# Editing an antibody Fv against a bacterial aldolase

The target is 2,4-dihydroxyhept-2-ene-1,7-dioic acid aldolase from Alphaproteobacteria, possibly a single domain of it: MNESRAVVPTAHASRYLQQLCKHWAHKFAVEFTPEHGEITLPSGVTVLDASGEALSIKLRAEETGSLDQLEQVVADHIVRFAFREDLVFDWTREA

The starting Fv, numbered sequentially along each chain, is: VH: QVQLVQSGAEVKKPGASVKVSCKAFGYTSTSSAIHWVRQAPGQGLEWVGWIIPIFNATNYAQKFQGRVTMTRDTSISTAYMELSRLRSDDTAVYYCAREPETHQGRAIWGQGTMVTVSS VL: DIQMTQSPSSVSASVGDRVTIACRASESIDNPVNWYQQRPGKAPQLLIYADGRLQSGVPSRFSGSGSGTDFTLTINSLQPEDFATYYCQQEHKGIVTFGGGTKLEIK

The two are predicted to dock like this:
């Protein structure tokens, strides 16, 4: 199981978490609260944790190529929700 | 601005297959679902399935399981729907439609492709 | 799969009228119902989505409401361009279904 992580500084972490989870809840398995979310996508699992200061994102997949897809998909969607601020996604991989 | 353009009308015999294309023009995301919806003459809308291009993930209506295949070629921004073992009640206009990317975005529909199945 | 039963199947009305179209789900659904408008000879157009929100460019005379199994589309002060066929639509566990449609005709 391969993992990629980002800690995205923002005061609106909970809002973005809930927007992303609601966006996919009708197609995929999603479980969330305002502070924690888990989304099972075809490429792997997205885990979100919101604080008052940051959105923590963990991506888990069987294949490293799937992490590339998940990073792109997740960041692109959150950026659309965050139309009023510039977010920085600084992904780090676990070997 | 985004536009979906579908392949031209098809006339087929029972037992044949048809493959309809749906090409996106303008900037478009590969993570939004492309739906296929058909409408027989004088009838309502019937969902066939969707594909999410970046995942190559599909989901089909139970009625079409085993007869429909949805594919894509992201290098040319094109989705495809292939329906096999055609019969006369498959005669319909087949639409592709892309889900909106934001809560204020527009759902975008192709112009439709008439598929006529006759002996 | 969740069936969507739409009523009436057709309605005749005059410009300026108020029209209500109903859609009933075969079981309670937790996702919002979408509404589509299809003018003759055209592809369907999204009208109302999520929580009753109007698609960009849709006039405020349209509204959607409902929950559980019962959903409605209301058109206030009907205009000539509103004579079309209307469909409700839902998605649940990745499966989409449409209502049978309601044809709105000029009286």
């Amino acid at each position: 199981m391969n993992e990629s992580r980002a800690v995205v500084p923002t005061a609106h972490a909970s809002r973005y978490l809930q927007q992303l989870c609601k966006h996919w809840a009708h197609k995929f398995a999603v479980e969330f609260t305002p502070e924690h979310g888990e989304i099972t996508l075809p490429s792997g699992v997205t885990v979100l944790d919101a604080s008052g200061e940051a959105l923590s994102i963990k991506l888990r997949a069987e294949e490293t190529g799937s992490l590339d897809q998940l990073e792109q998909v997740v960041a692109d969607h959150i950026v659309r929700f965050a139309f009023r601020e510039d977010l920085v996604f600084d992904w780090t991989r676990e070997a | 601005q985004v536009q979906l353009v579908q392949s031209g009308a098809e006339v087929k015999k029972p037992g044949a297959s048809v493959k309809v294309s749906c090409k996106a023009f303008g900037y478009t995301s590969t993570s939004s679902a492309i739906h296929w919806v058909r409408q027989a003459p004088g009838q309502g809308l019937e969902w066939v399935g969707w594909i999410i291009p970046i995942f190559n993930a599909t989901n089909y209506a139970q009625k079409f399981q085993g007869r429909v295949t949805m594919t894509r070629d992201t290098s040319i921004s094109t989705a495809y729907m292939e329906l096999s073992r055609l019969r006369s009640d498959d005669t319909a206009v087949y639409y592709c439609a892309r889900e909106p990317e934001t809560h204020q975005g527009r759902a975008i529909w192709g112009q439709g492709t008439m598929v006529t199945v006759s002996s | 799969d969740i069936q969507m039963t739409q009523s009436p199947s057709s309605v005749s009305a005059s410009v300026g009228d108020r029209v209500t179209i109903a859609c009933r789900a075969s079981e309670s659904i937790d996702n919002p119902v979408n509404w589509y408008q299809q003018r003759p000879g055209k592809a369907p157009q999204l009208l109302i989505y999520a929580d009753g929100r109007l698609q960009s460019g849709v006039p405020s005379r349209f509204s959607g409401s409902g929950s559980g199994t019962d959903f409605t589309l209301t058109i206030n002060s009907l205009q000539p361009e509103d004579f079309a066929t209307y469909y409700c639509q839902q998605e649940h566990k990745g499966i989409v279904t449409f209502g049978g449609g309601t044809k709105l005709e000029i009286k």

The site combines two helical stretches of the target, around H23 to K27 and Q69 to F81, with a largely nonpolar patch at F28, L41, P42 and S43. At the start, heavy-chain CDR-H2 covers that patch and CDR-H3 reaches target R80. The light-chain loops meet target H26, and a glutamate from each chain pairs with target K27.

All structures and outcomes here come from prediction, and none from experiment. Each design is built on the best one so far, called the reference, and compared with it.

## Design 1

With heavy-chain F55Y + A57V and light-chain N31D, predicted affinity is far lower. Heavy-chain Y55 still lies against target L41, P42 and S43 but trades V73 for Q69, while the other two positions keep their partners. A hydroxyl may be awkward on this nonpolar surface, though the edits cannot be separated. The starting Fv remains the reference.

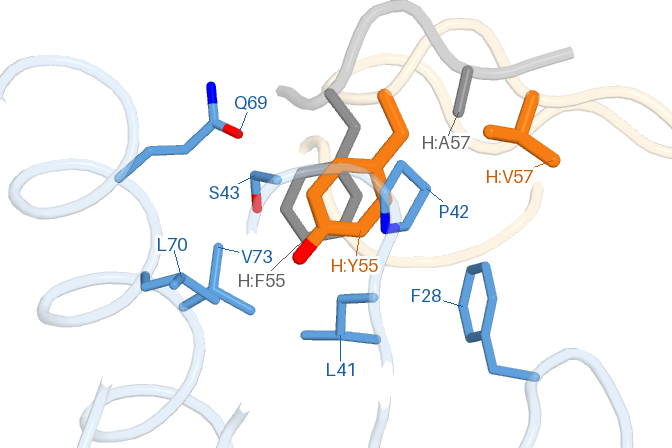
Heavy-chain F55Y + A57V near target L41, P42, Q69 and V73, with old side chains gray, new ones orange and target residues blue. Each close-up shows one of several predicted models, with close polar atoms joined by dashes; a bond that most other predictions lack is treated as absent in the text.

## Design 2

Heavy-chain E101L + Q104N is computed to be favorable and becomes the reference. Heavy-chain E101 forms a salt bridge with target R80. Leucine gives that up but stays against R80, adds packing with target H77 and hydrogen-bonds through its backbone to target H23. Heavy-chain T102 now reaches target F81, and position 104 has no stable contact before or after. Covering the ring and the arginine's aliphatic stem is plausibly worth more than an ion pair that competes with water.

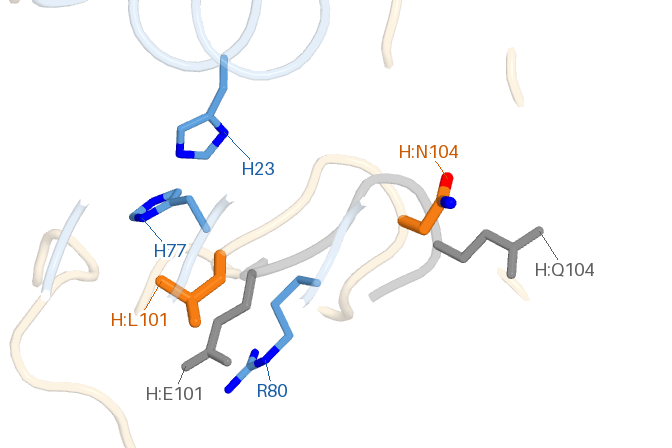
Heavy-chain E101L + Q104N with target H23, H77 and R80.

## Design 3

Heavy-chain F55W with light-chain R53N + H92S leaves predicted affinity about the same and is not kept. The indole gains target F28 and a hydrogen bond to S43 but loses L70, and heavy-chain W50 comes off F28, so the changes may cancel. The light-chain positions contribute little or no contact in either form.

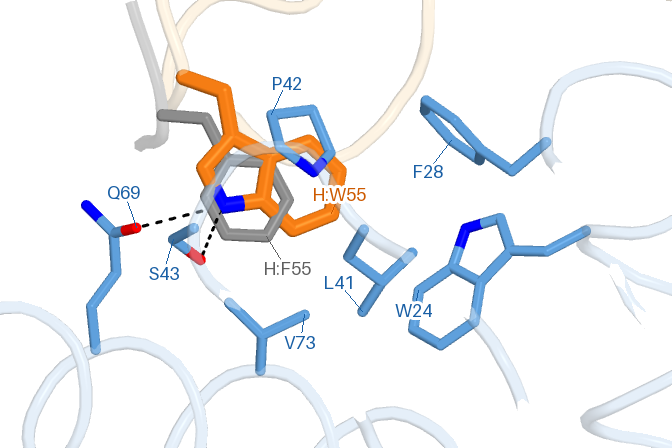
Heavy-chain F55W among target F28, L41, P42, S43 and V73.

## Design 4

Heavy-chain P100F with light-chain G94D is far inferior by the score and is dropped. In the reference, heavy-chain P100 grazes target H23, and light-chain G94 shares a main-chain hydrogen bond with target H26. The variant cannot be placed reliably, so its contacts are unknown. Proline and glycine often set loop shape, and either loss could be responsible.

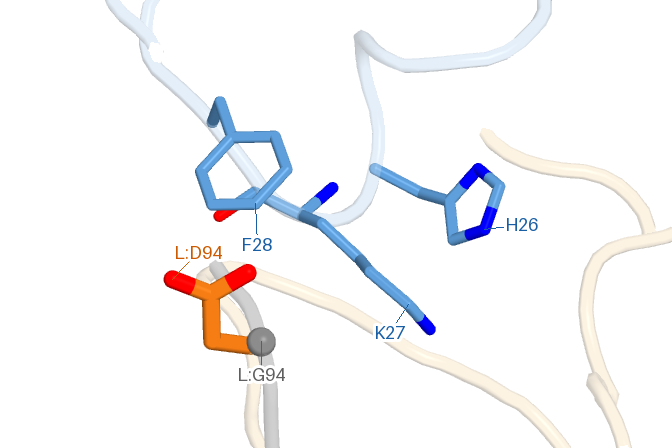
Light-chain G94D near target H26, K27 and F28, with the variant laid onto the reference pose.

## Design 5

Heavy-chain T30D + F55W with light-chain N31D is computed to be neutral, and the reference stands. Heavy-chain W55 again takes over target F28 from heavy-chain W50 and bonds to target S43. Heavy-chain position 30 loses a marginal contact with target Q72, while light-chain D31 rests on target H26 as the asparagine does.

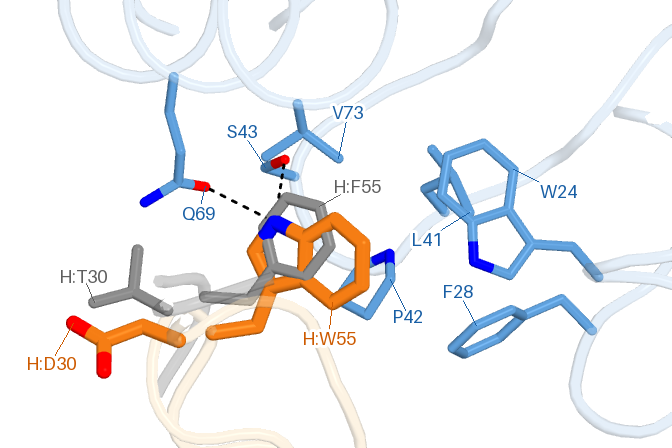
Heavy-chain T30D + F55W, with target F28, L41, P42 and S43.

## Design 6

Predicted affinity is lower for heavy-chain Y27W + S29A + L101P, so it is set aside. The first two edits remove a hydrogen bond to target R80 and a faint contact with D76. Proline keeps target R80 but loses the H77 packing and the backbone bond to H23. Its short ring and missing amide hydrogen may suit this spot poorly, although the CDR-H1 losses could matter too.

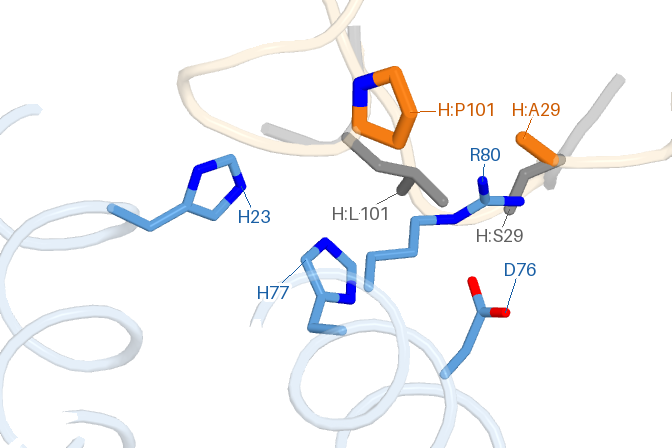
Heavy-chain S29A + L101P with target H23, D76, H77 and R80.

## Design 7

Heavy-chain F55W with light-chain N31D + H92R is level with the reference by the score and is not adopted. Heavy-chain W55 hydrogen-bonds to target S43 and Q69, and light-chain D31 to target H26, which light-chain position 92 still only brushes. These added bonds bring no net predicted gain.

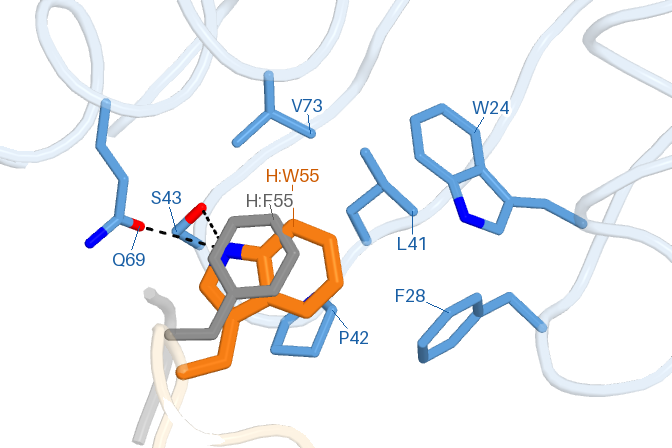
Heavy-chain F55W beside target F28, S43, Q69 and V73.

## Design 8

Heavy-chain F55W + T102V + R106M has higher predicted affinity, and all three edits carry forward. Heavy-chain W55 covers target F28 and bonds to S43 and Q69. Heavy-chain V102 keeps threonine's packing on target R80 and F81 and adds a backbone bond to H23. Nearby, heavy-chain L101 and N104 gain bonds to target H77 and H26, respectively, while position 106 stays off the target. Since the earlier tryptophan designs are neutral, a better-seated CDR-H3 is a plausible explanation, but no edit is isolated.

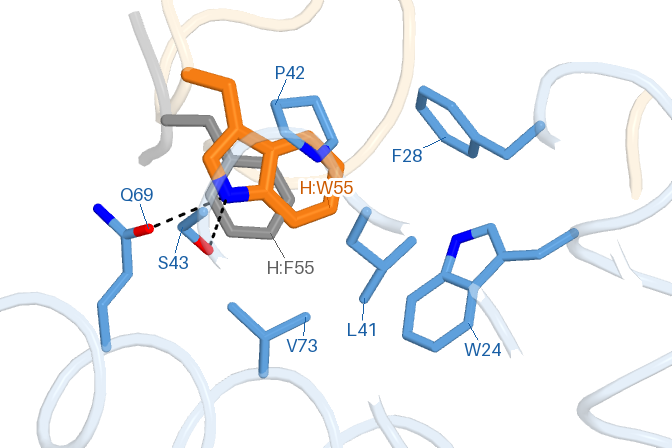
Heavy-chain F55W with target W24, F28, L41, S43 and Q69.

## Design 9

Heavy-chain A57K + P100L with light-chain N31D is computed to be strongly unfavorable and is discarded. The pose shifts: heavy-chain position 57 leaves the edge of target P42 to bond with the K27 backbone, and light-chain position 31 moves from target H26 to H23 and R80. Heavy-chain L101 and V102 lose backbone bonds to target H77 and H23. Heavy-chain position 100 has no stable contact either way, but this second setback on replacing its proline suggests a role in shaping the loop.

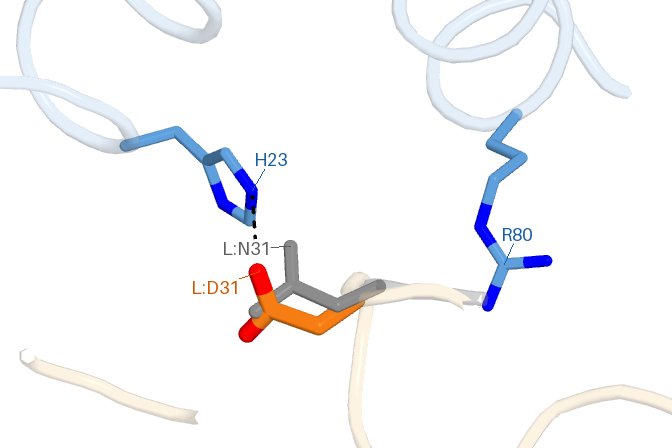
Light-chain N31D near target H23 and R80, with the old binder laid onto the new pose.

## Design 10

Predicted affinity is essentially unchanged by heavy-chain I34V with light-chain N31D, so the reference holds. Heavy-chain position 34 stays out of contact, and light-chain D31 reproduces asparagine's packing and hydrogen bond with target H26. Heavy-chain V102 and N104 lose bonds to target H23 and H26 at no evident net cost.

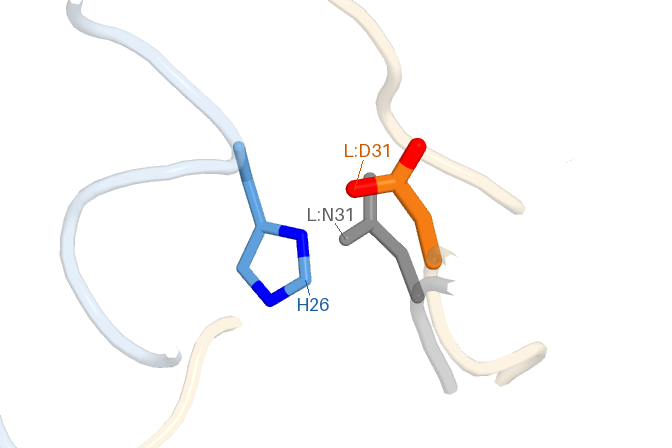
Light-chain N31D next to target H26.

## Design 11

Heavy-chain V102T + H103I with light-chain N31D is equivalent by the score and is not retained. Heavy-chain T102 loses the backbone bond to target H23 but packs against H77 as well as R80 and F81. Heavy-chain N104 picks up bonds to H23, perhaps compensating, while position 103 still only skims that histidine. Light-chain D31 keeps its hold on target H26.

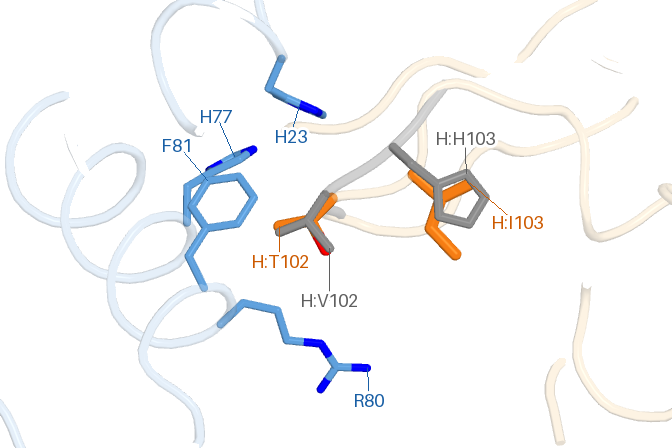
Heavy-chain V102T + H103I with target H23, H77, R80 and F81.

## Design 12

Heavy-chain S31R + V102L gives much lower predicted affinity and is rejected. Both positions keep their old contacts. The arginine adds a hydrogen bond to target Q72 and a salt bridge to D76, and the leucine adds target H77. The contacts do not explain the loss, though crowding by larger side chains is one possibility.

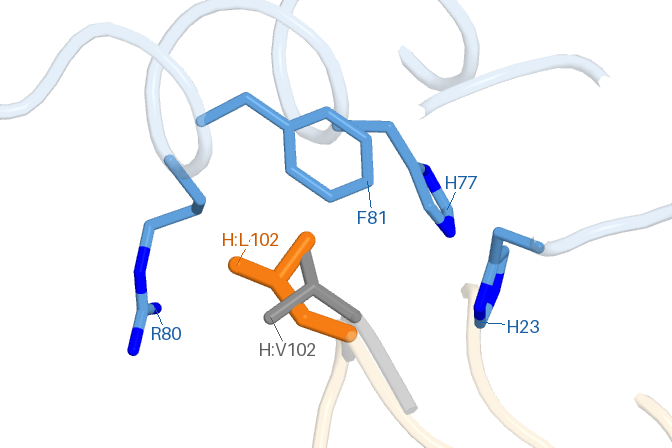
Heavy-chain V102L against target H23, H77, R80 and F81.

## Design 13

Heavy-chain T30D + H103I + G105A is superior by the score and takes over as the reference. Positions 30 and 105 remain off the target, and 103 remains at the fringe of target H23. The changes appear in their neighbors: heavy-chain V102 gains target H77, and heavy-chain N104 bonds to both the backbone and side chain of target H23. Heavy-chain L101 and light-chain N31 lose their hydrogen bonds. The benefit looks indirect, perhaps from alanine restricting a flexible loop, but it belongs to the three edits together.

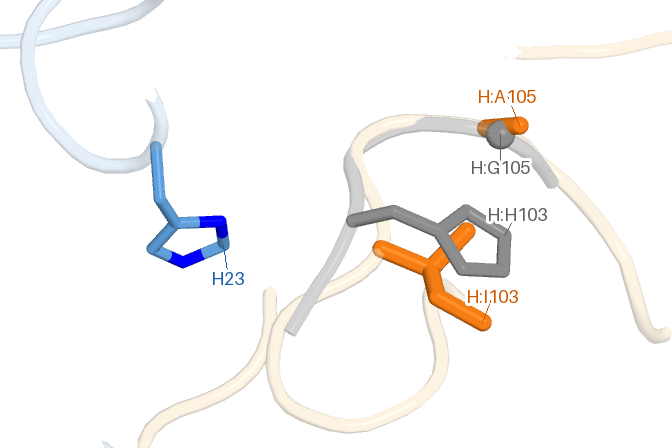
Heavy-chain H103I + G105A near target H23.

## Design 14

Heavy-chain V102T with light-chain P32G makes no appreciable difference to predicted affinity and is not carried on. Threonine, similar in shape to valine, keeps target H77, R80 and F81 and adds a backbone bond to H23. The light-chain edit removes only a glancing contact with target H26. As in design 11, either small branched residue seems acceptable at heavy-chain 102.

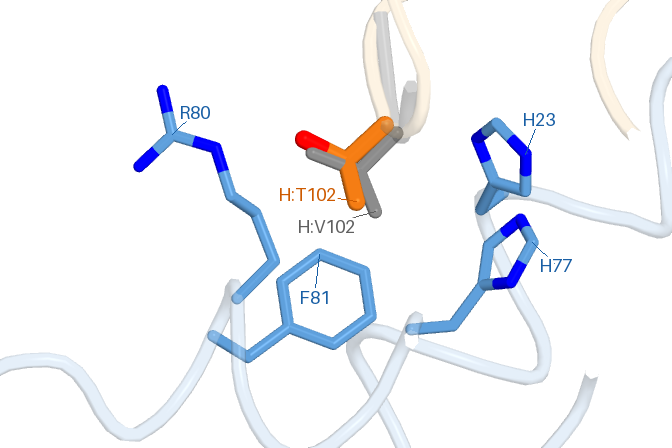
Heavy-chain V102T among target H23, H77, R80 and F81.

## Design 15

Light-chain D30G + N31D + H92S is computed to be neutral, leaving the reference in place. Light-chain D31 adds a hydrogen bond to its packing on target H26, position 30 stays out of contact, and position 92 stays marginal. This edge of the interface appears tolerant.

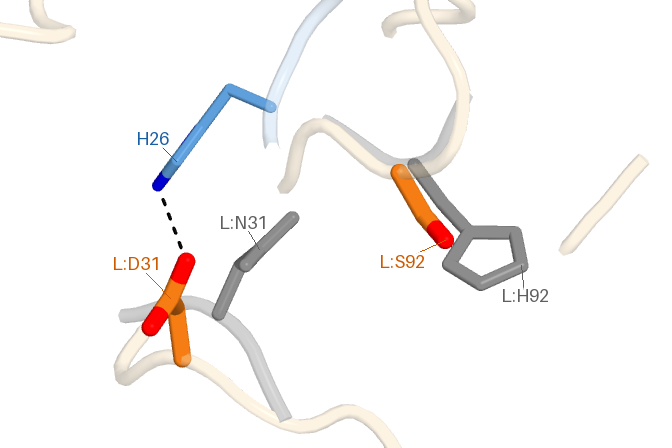
Light-chain N31D + H92S around target H26.

## Design 16

Heavy-chain E99Q + L101V with light-chain E91D is inferior by the score and is not kept. Both salt bridges to target K27 disappear: neutral heavy-chain Q99 offers only a hydrogen bond, and the shorter light-chain D91 holds target H26 but no longer reaches the lysine. Heavy-chain V101 loses target D76, and light-chain K93 loses its main-chain bond to H26. Lost charge pairing is a likely cause, though reduced packing may share the blame.

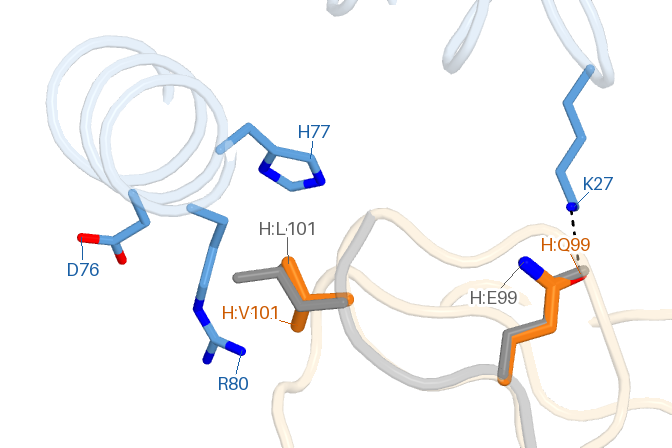
Heavy-chain E99Q + L101V with target K27, D76, H77 and R80.

## Design 17

Heavy-chain L101E + N104Q, which restores the starting residues, has far lower predicted affinity, and the reference stays. Glutamate regains the salt bridge with target R80 but gives up packing on D76 and H77, and its charge may be unwelcome near D76. Glutamine still bonds to target H26 and the H23 backbone but loses the bond to the H23 side chain. This agrees with design 2, again without separating the pair.

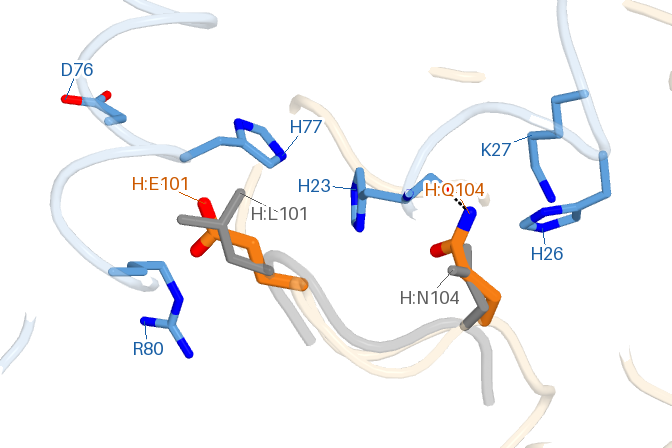
Heavy-chain L101E + N104Q with target H23, H26, D76, H77 and R80.

## The best design

Design 13 is the best overall, with a confidently modelled interface and far higher predicted affinity than the start. It carries heavy-chain T30D + F55W + E101L + T102V + H103I + Q104N + G105A + R106M and the original light chain.

Its sequence is: VH: QVQLVQSGAEVKKPGASVKVSCKAFGYTSDSSAIHWVRQAPGQGLEWVGWIIPIWNATNYAQKFQGRVTMTRDTSISTAYMELSRLRSDDTAVYYCAREPLVINAMAIWGQGTMVTVSS VL: DIQMTQSPSSVSASVGDRVTIACRASESIDNPVNWYQQRPGKAPQLLIYADGRLQSGVPSRFSGSGSGTDFTLTINSLQPEDFATYYCQQEHKGIVTFGGGTKLEIK

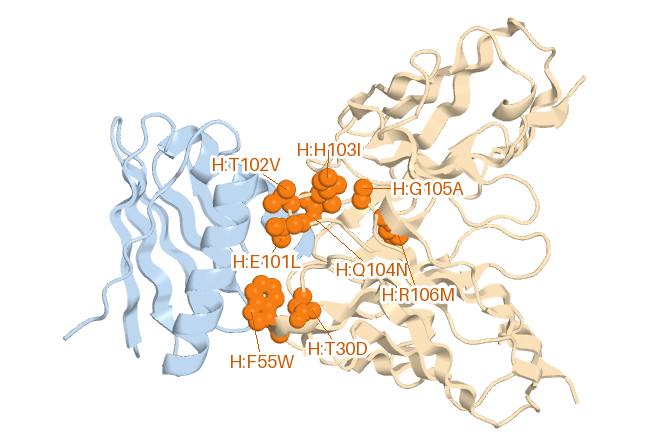
The whole final complex, with the target pale blue, the binder pale orange and side chains that differ from the start as orange spheres.

## What this target wants

The predictions favor nonpolar cover over target D76, H77, R80 and F81, with leucine at heavy-chain 101 and a compact valine, or the similarly shaped threonine, at 102. That leucine is favored together with heavy-chain N104, whose short amide bonds to target H23 and H26. They also favor glutamates at heavy-chain 99 and light-chain 91 around target K27, with the light-chain K93 and G94 backbone holding target H26. The patch around target L41, P42 and V73 takes phenylalanine or tryptophan at heavy-chain 55, and light-chain 31 and 92 tolerate the swaps tried.

The warnings all come from combined edits. Predicted affinity falls in designs that replace heavy-chain P100 or light-chain G94, break the salt bridges to target K27, enlarge heavy-chain 31, 57 or 102, put tyrosine at heavy-chain 55, or give up heavy-chain L101. Added hydrogen bonds and ion pairs are an unreliable guide here, and the predictions appear to favor close fit and preserved loop shape.